# A helical minibinder against a Bacteroidales ferritin Dps family protein

The starting design is a 65-residue minibinder, two helices joined by a short loop, and it has no reliably predicted way of sitting on its target, a ferritin Dps family protein from Bacteroidales. All structures and binding effects here are computed, not measured.

Target sequence: MAKESVKILQGKLDVESLISQLNAALAEEWLAYYQYWIGALVVEGAMRPNVQSEFEEHANEERKHAEMIAKRIIELEGVPVLDPQKWSELARCKYDTPQDFDSVCLLNDNVASERCAILRYQEIADFTNGKDFTTCDMAKKILAEEEEHEQDLQDYLTDIARMKKSILGK

Starting binder sequence: SSELEAEAERLLDELMYILVQIQNVEKEMKENGSSPVKEERLRILQAQYERLLKELRKVRAEIEQ

This is the structural model for those sequences.
Amino acid sequence: MAKESVKILQGKLDVESLISQLNAALAEEWLAYYQYWIGALVVEGAMRPNVQSEFEEHANEERKHAEMIAKRIIELEGVPVLDPQKWSELARCKYDTPQDFDSVCLLNDNVASERCAILRYQEIADFTNGKDFTTCDMAKKILAEEEEHEQDLQDYLTDIARMKKSILGK
Amino acid sequence: SSELEAEAERLLDELMYILVQIQNVEKEMKENGSSPVKEERLRILQAQYERLLKELRKVRAEIEQ
């Protein structure tokens, strides 16, 4: 027999659709985690130590997001995706294999990934707003952090461009 | 030409590293106060910056020929 919390939600929204969206987000978080983690190890070029540290911090946050989402799926009586081989099938936000280890290239790759993540969590917040307050609050918290990630990456890109212009203009 | 362009890129990357180090020393001095050691570090970094900037300008001039 379903928990009282799940019974209430079944009257308000499609819980199976929500679990499907959360599993897609979970897969996307693990792909983003690895993209940041391996990016931190291979990054070269401008501001390498700082960009490496930022990527490490972002990777740790994506792992925490993955944990939050997986726990919520379990609370909803769903099964979080168990097989890593299913991640690419579930994910809309695709993994970007590093092709160029230059910091500007990796920063731009991660900006694109963060923009996709922002859209994902906006959609989950919209789906749950006024209905599943717990998931909506989680989605809004993660959304705020992904927006901060985008800002952080853009700030590095801006700083690198300004330094390059200053050096070349002199 | 492609060798010169690669050299210019390496010099530019190194100059950006030095600028970050300069900014970090300046931040430390602002937040934690100056000292003779910090001032000497800053002078060394600035000298490196000027030397490499001159080298970059020479390489870029050769590219533009």

Mutations are always in the binder, and each variant is compared with the parent, the best design so far.

## The two helices

With R60->Q, near the end of helix 2, predicted binding comes out about equal to the parent's. Removing the charge leaves the binder without a settled position, and R60 stays.

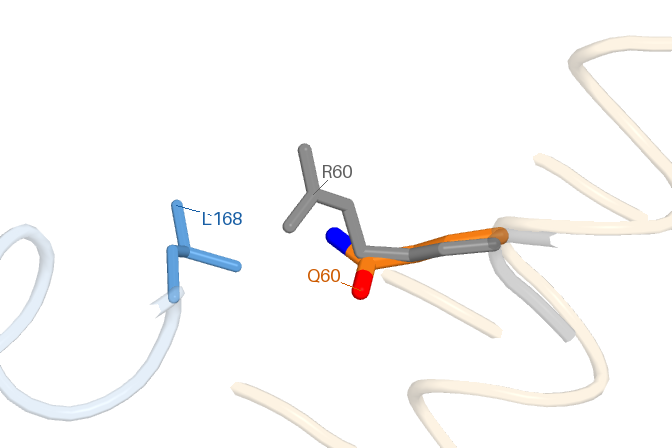
R60->Q beside target L168, with the old side chain in gray, the new one in orange and target residues in blue. In every panel, a dashed line is a polar contact in that particular model; some don't hold up in repeat predictions, and the text doesn't count them.

The effect of L12->F + R60->I is a predicted drop in target engagement. Each helix gets a different hydrophobic side chain, but neither design docks convincingly, so contacts cannot explain the drop.

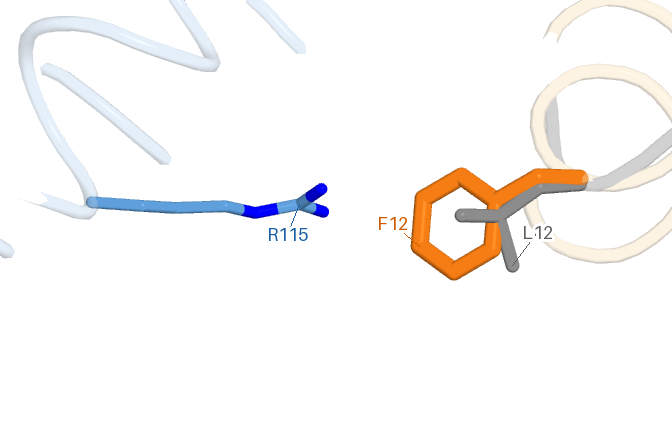
L12->F near target R115, with the old binder laid onto the new pose.

When L53->A is applied, binding should persist about unchanged. Trimming this helix 2 leucine leaves the placement uncertain, and the parent stands.

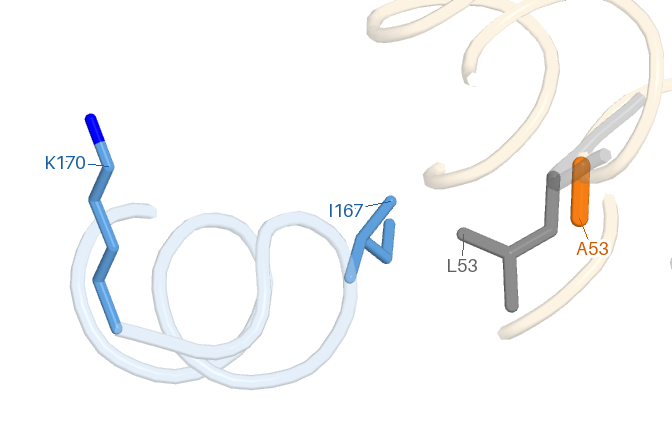
L53->A with target I167 and K170.

The way I read the prediction, R57->W is a non-event for binding. A large aromatic ring on helix 2 anchors the binder no better than arginine does.

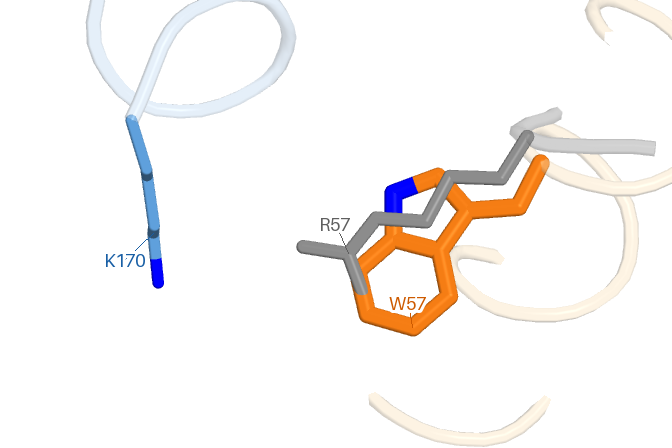
R57->W with target K170.

For L12->Q + M16->S, the computed effect on binding is unfavorable. Two hydrophobic residues one turn apart on helix 1 become polar. That may remove a useful greasy surface, though there is no dependable pose to check this against.

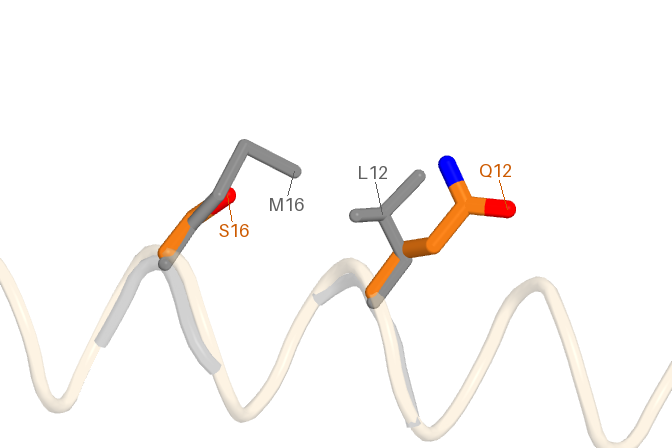
L12->Q + M16->S, with the old binder laid onto the new pose and no target residue close enough to draw.

## Positions 16 and 49 and their neighbors

M16->V + Y49->F renders the modelled binder stickier toward the target, and it now takes a defined position. V16 on helix 1 rests against target A46 and M163, while F49 on helix 2 lies against target I167 and K170. A compact valine and a ring without its hydroxyl both plausibly suit this largely nonpolar surface, but I cannot divide the credit. Both carry forward.

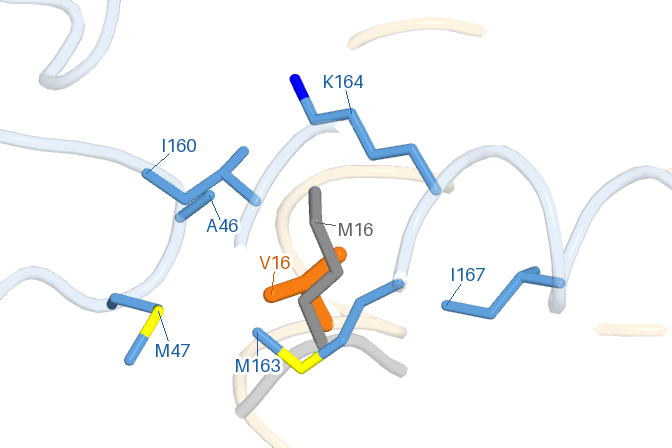
M16->V among target A46, M47, I160, M163, K164 and I167.

With F49->I, predicted binding comes out weaker than the parent's. The phenylalanine meets target I167 and K170, whereas with isoleucine the whole placement becomes uncertain. Hydrophobicity alone seems insufficient here, and the ring's reach and flat face probably matter.

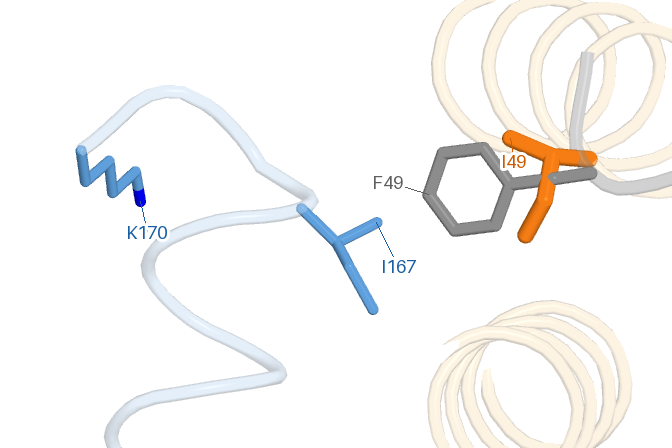
F49->I with target I167 and K170.

The effect of L12->V + L15->I is reduced target engagement in the model. In the parent, L12 nestles against target K164, I167 and L168, and L15 also meets I167. The variant has no clear docking position. Both replacements branch close to the backbone, which may spoil the fit or the helix itself, and both leucines stay.

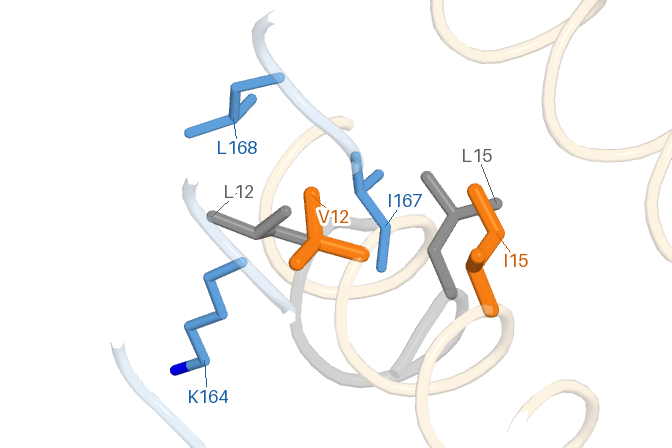
L12->V + L15->I with target K164, I167 and L168.

## The two helices and their connecting loop

When Y17->T is applied on helix 1, the hold on the target should strengthen. Tyrosine only leans on target P49, while threonine keeps that contact and adds a hydrogen bond to the backbone of target M47. A short polar side chain seems well matched to this loop's exposed backbone. The gain comes even though binder L19 loses target I167, and binder L53 and R57 lose target K170. T17 joins the parent.

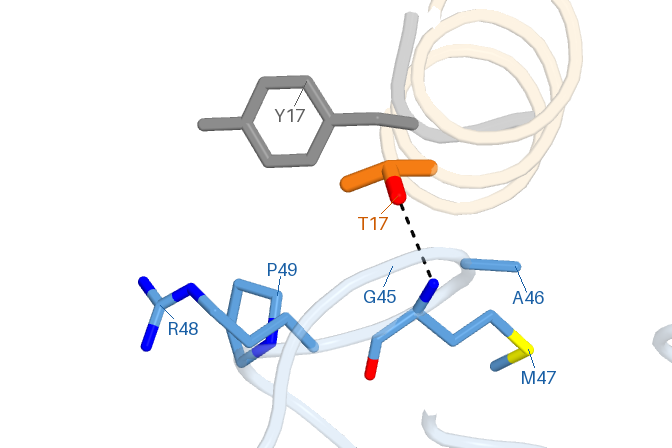
Y17->T beside target G45, A46, M47, R48 and P49.

As I see it, L53->F makes no real difference to predicted binding. Leucine only grazes target I167, whereas phenylalanine settles against I167 and K170, and binder L19 regains I167. The extra contact brings no clear benefit, so L53 stays.

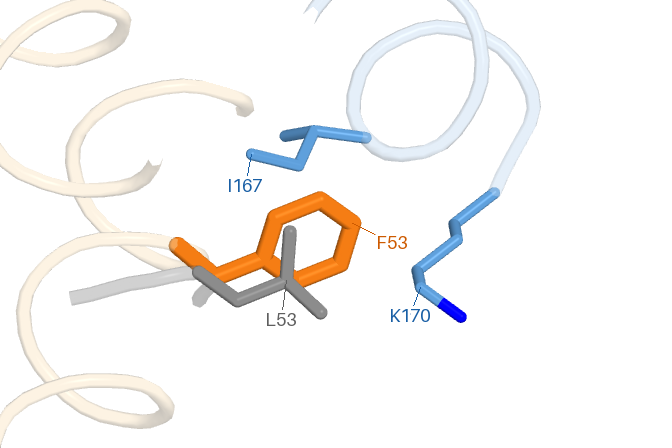
L53->F with target I167 and K170.

For V20->A, on helix 1, the computed effect is favorable. Alanine touches the same target methionines as valine, M47 and M163, and binder T17 now also rests against M47. I infer that the smaller side chain lets the helix seat more snugly, and alanine is a better helix former too. A20 is kept.

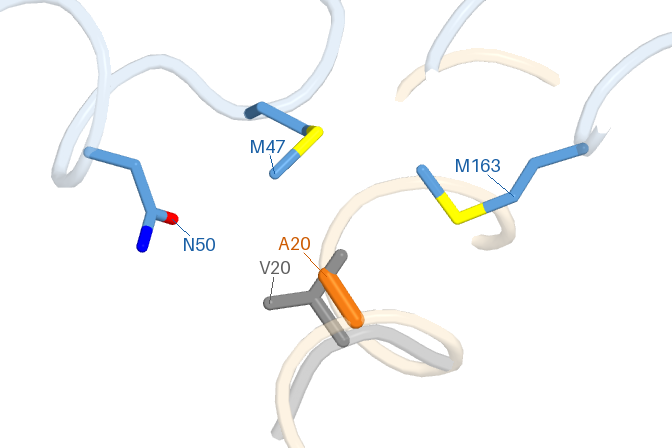
V20->A with target M47, N50 and M163.

A8->K + S35->T makes the binder stickier in the prediction. Neither position 8, early in helix 1, nor position 35, in the loop, touches the target consistently before or after. The contacts do not explain this gain, and the two mutations carry forward together.

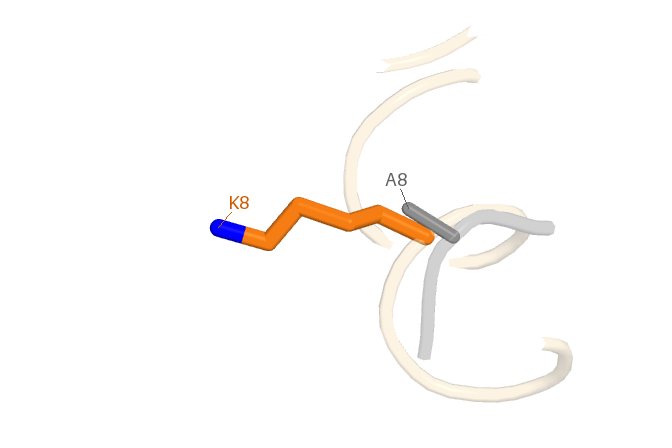
A8->K, with no target residue close enough to draw.

## In and around the hydrophobic face

With L15->W, predicted binding comes out far weaker than the parent's. Leucine sits against target I167, and with tryptophan the binder no longer docks in a definite way. The double ring is probably too bulky for this spot.

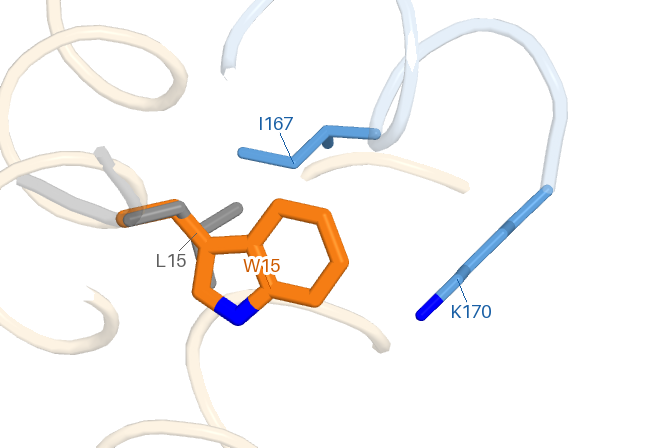
L15->W with target I167 and K170.

The effect of L19->F + L56->F is a large predicted fall in engagement. L19 meets target M163 and I167, but F19 keeps only M163. On helix 2, L56 just brushes target I167, while F56 lies against L168. Two added rings may crowd the surface around I167, though either could be mainly responsible.

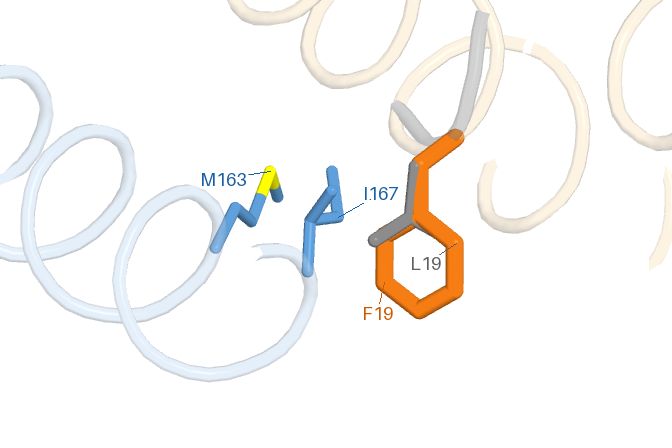
L19->F with target M163 and I167.

When V16->Y + F49->Y is applied, binding should weaken sharply. V16 is closely surrounded by target A46, M47, M163 and K164, and F49 covers I167 and K170, but the variant has no trustworthy placement. Tyrosine is likely too large for the valine's niche, and the hydroxyl restored at 49 may add to the cost.

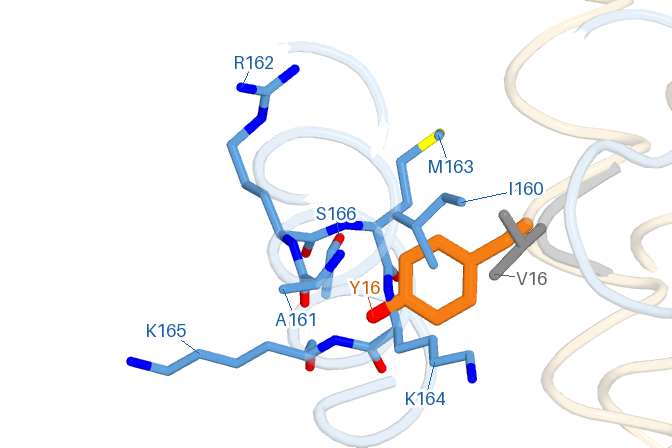
V16->Y with the target stretch from I160 to S166, the variant laid onto the earlier design's pose.

To my eye, L19->E is a non-event for modelled binding. Glutamate gives up target I167 but still lies against M163, perhaps through its methylene groups, with the charge toward solvent. The I167 contact from this position looks dispensable, although L19 remains in the parent.

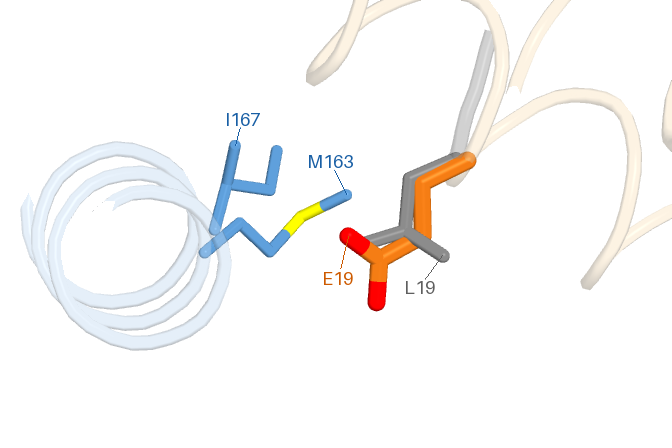
L19->E with target M163 and I167.

For L12->F + F49->Y, the computed effect is strongly unfavorable. The parent's L12 fits against target K164, I167 and L168, and its F49 against I167 and K170, whereas the variant finds no dependable position. Each of these mutations also appears in an earlier losing pair, so both are suspect, but neither is tested alone.

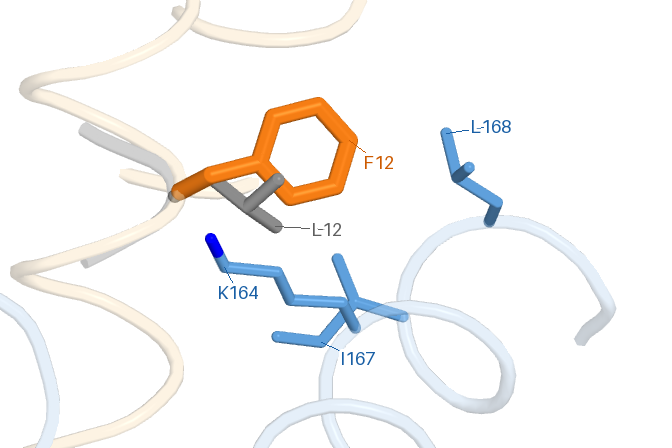
L12->F with target K164, I167 and L168.

Q48->E + L52->K leaves the binder about as sticky as the parent in the model. These helix 2 positions make no lasting target contact with either set of side chains, which is probably why the charges are tolerated. Neither is adopted.

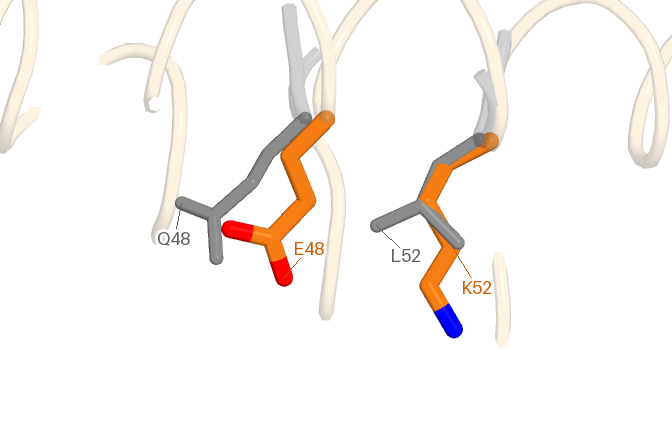
Q48->E + L52->K, with no target residue close enough to draw.

With L19->N, predicted binding comes out weaker. Where leucine meets target M163 and I167, asparagine only skims M163. Since glutamate is tolerated, polarity alone is not the explanation. More likely, asparagine is too short to cover M163, and it is also a poor helix former.

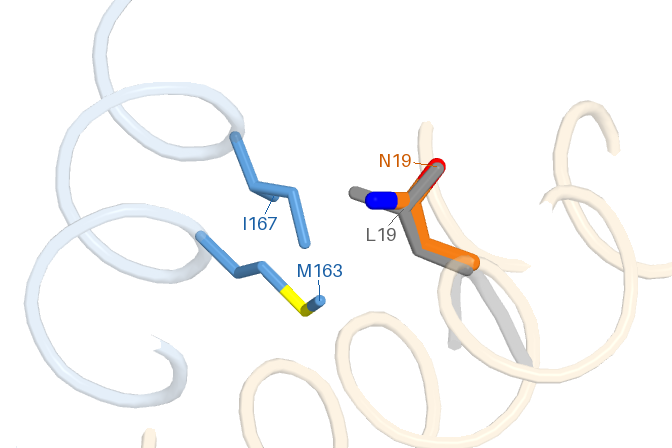
L19->N with target M163 and I167.

## What the target wants from a binder

The best design overall carries A8->K + M16->V + Y17->T + V20->A + S35->T + Y49->F. It is predicted to bind far better than the starting design, with a well-defined interface.

Final binder sequence: SSELEAEKERLLDELVTILAQIQNVEKEMKENGSTPVKEERLRILQAQFERLLKELRKVRAEIEQ

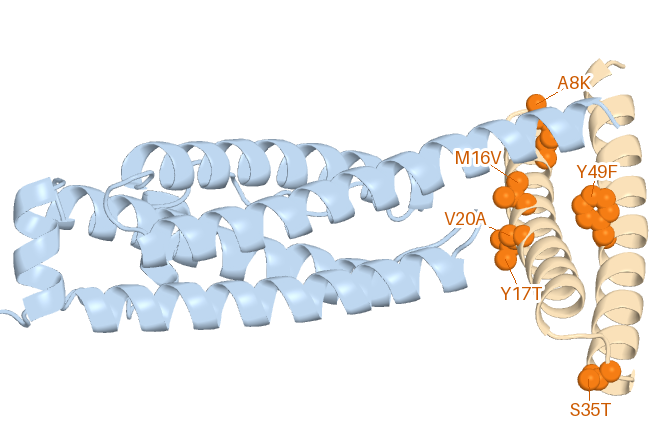
The whole final complex, with the target in pale blue, the binder in pale orange and side chains that differ from the start as orange spheres.

The predictions favor a binder that spans two target features: the loop at G45, A46 and M47, and the C-terminal stretch from M163 to K170. Helix 1 carries most of this interface. The favored pattern has leucines at 12 and 15 against target I167, a compact valine at 16 between the two features, and a small alanine at 20 against target M47 and M163. Position 17 does better with threonine, which hydrogen bonds to the M47 backbone. Position 19 seems to need enough aliphatic length to reach target M163, as leucine and glutamate have.

On helix 2, the predictions favor phenylalanine at 49, against target I167 and K170, while position 53 accepts leucine or phenylalanine. In the final model, binder R57 and R60 hydrogen bond to the backbones of target K170 and L168, respectively. Binder D13 forms a salt bridge with target K164, though it also lies near the like-charged target D102. These polar contacts are never tested by mutation in a docked parent.

The predictions argue against tryptophan at 15, asparagine at 19 and isoleucine at 49. On the weaker evidence of paired mutations, they also discourage aromatic rings at 12, 16, 19 and 56, tyrosine at 49, and shortened or polar replacements for L12. Overall, they favor closely fitting, modestly sized side chains over added bulk.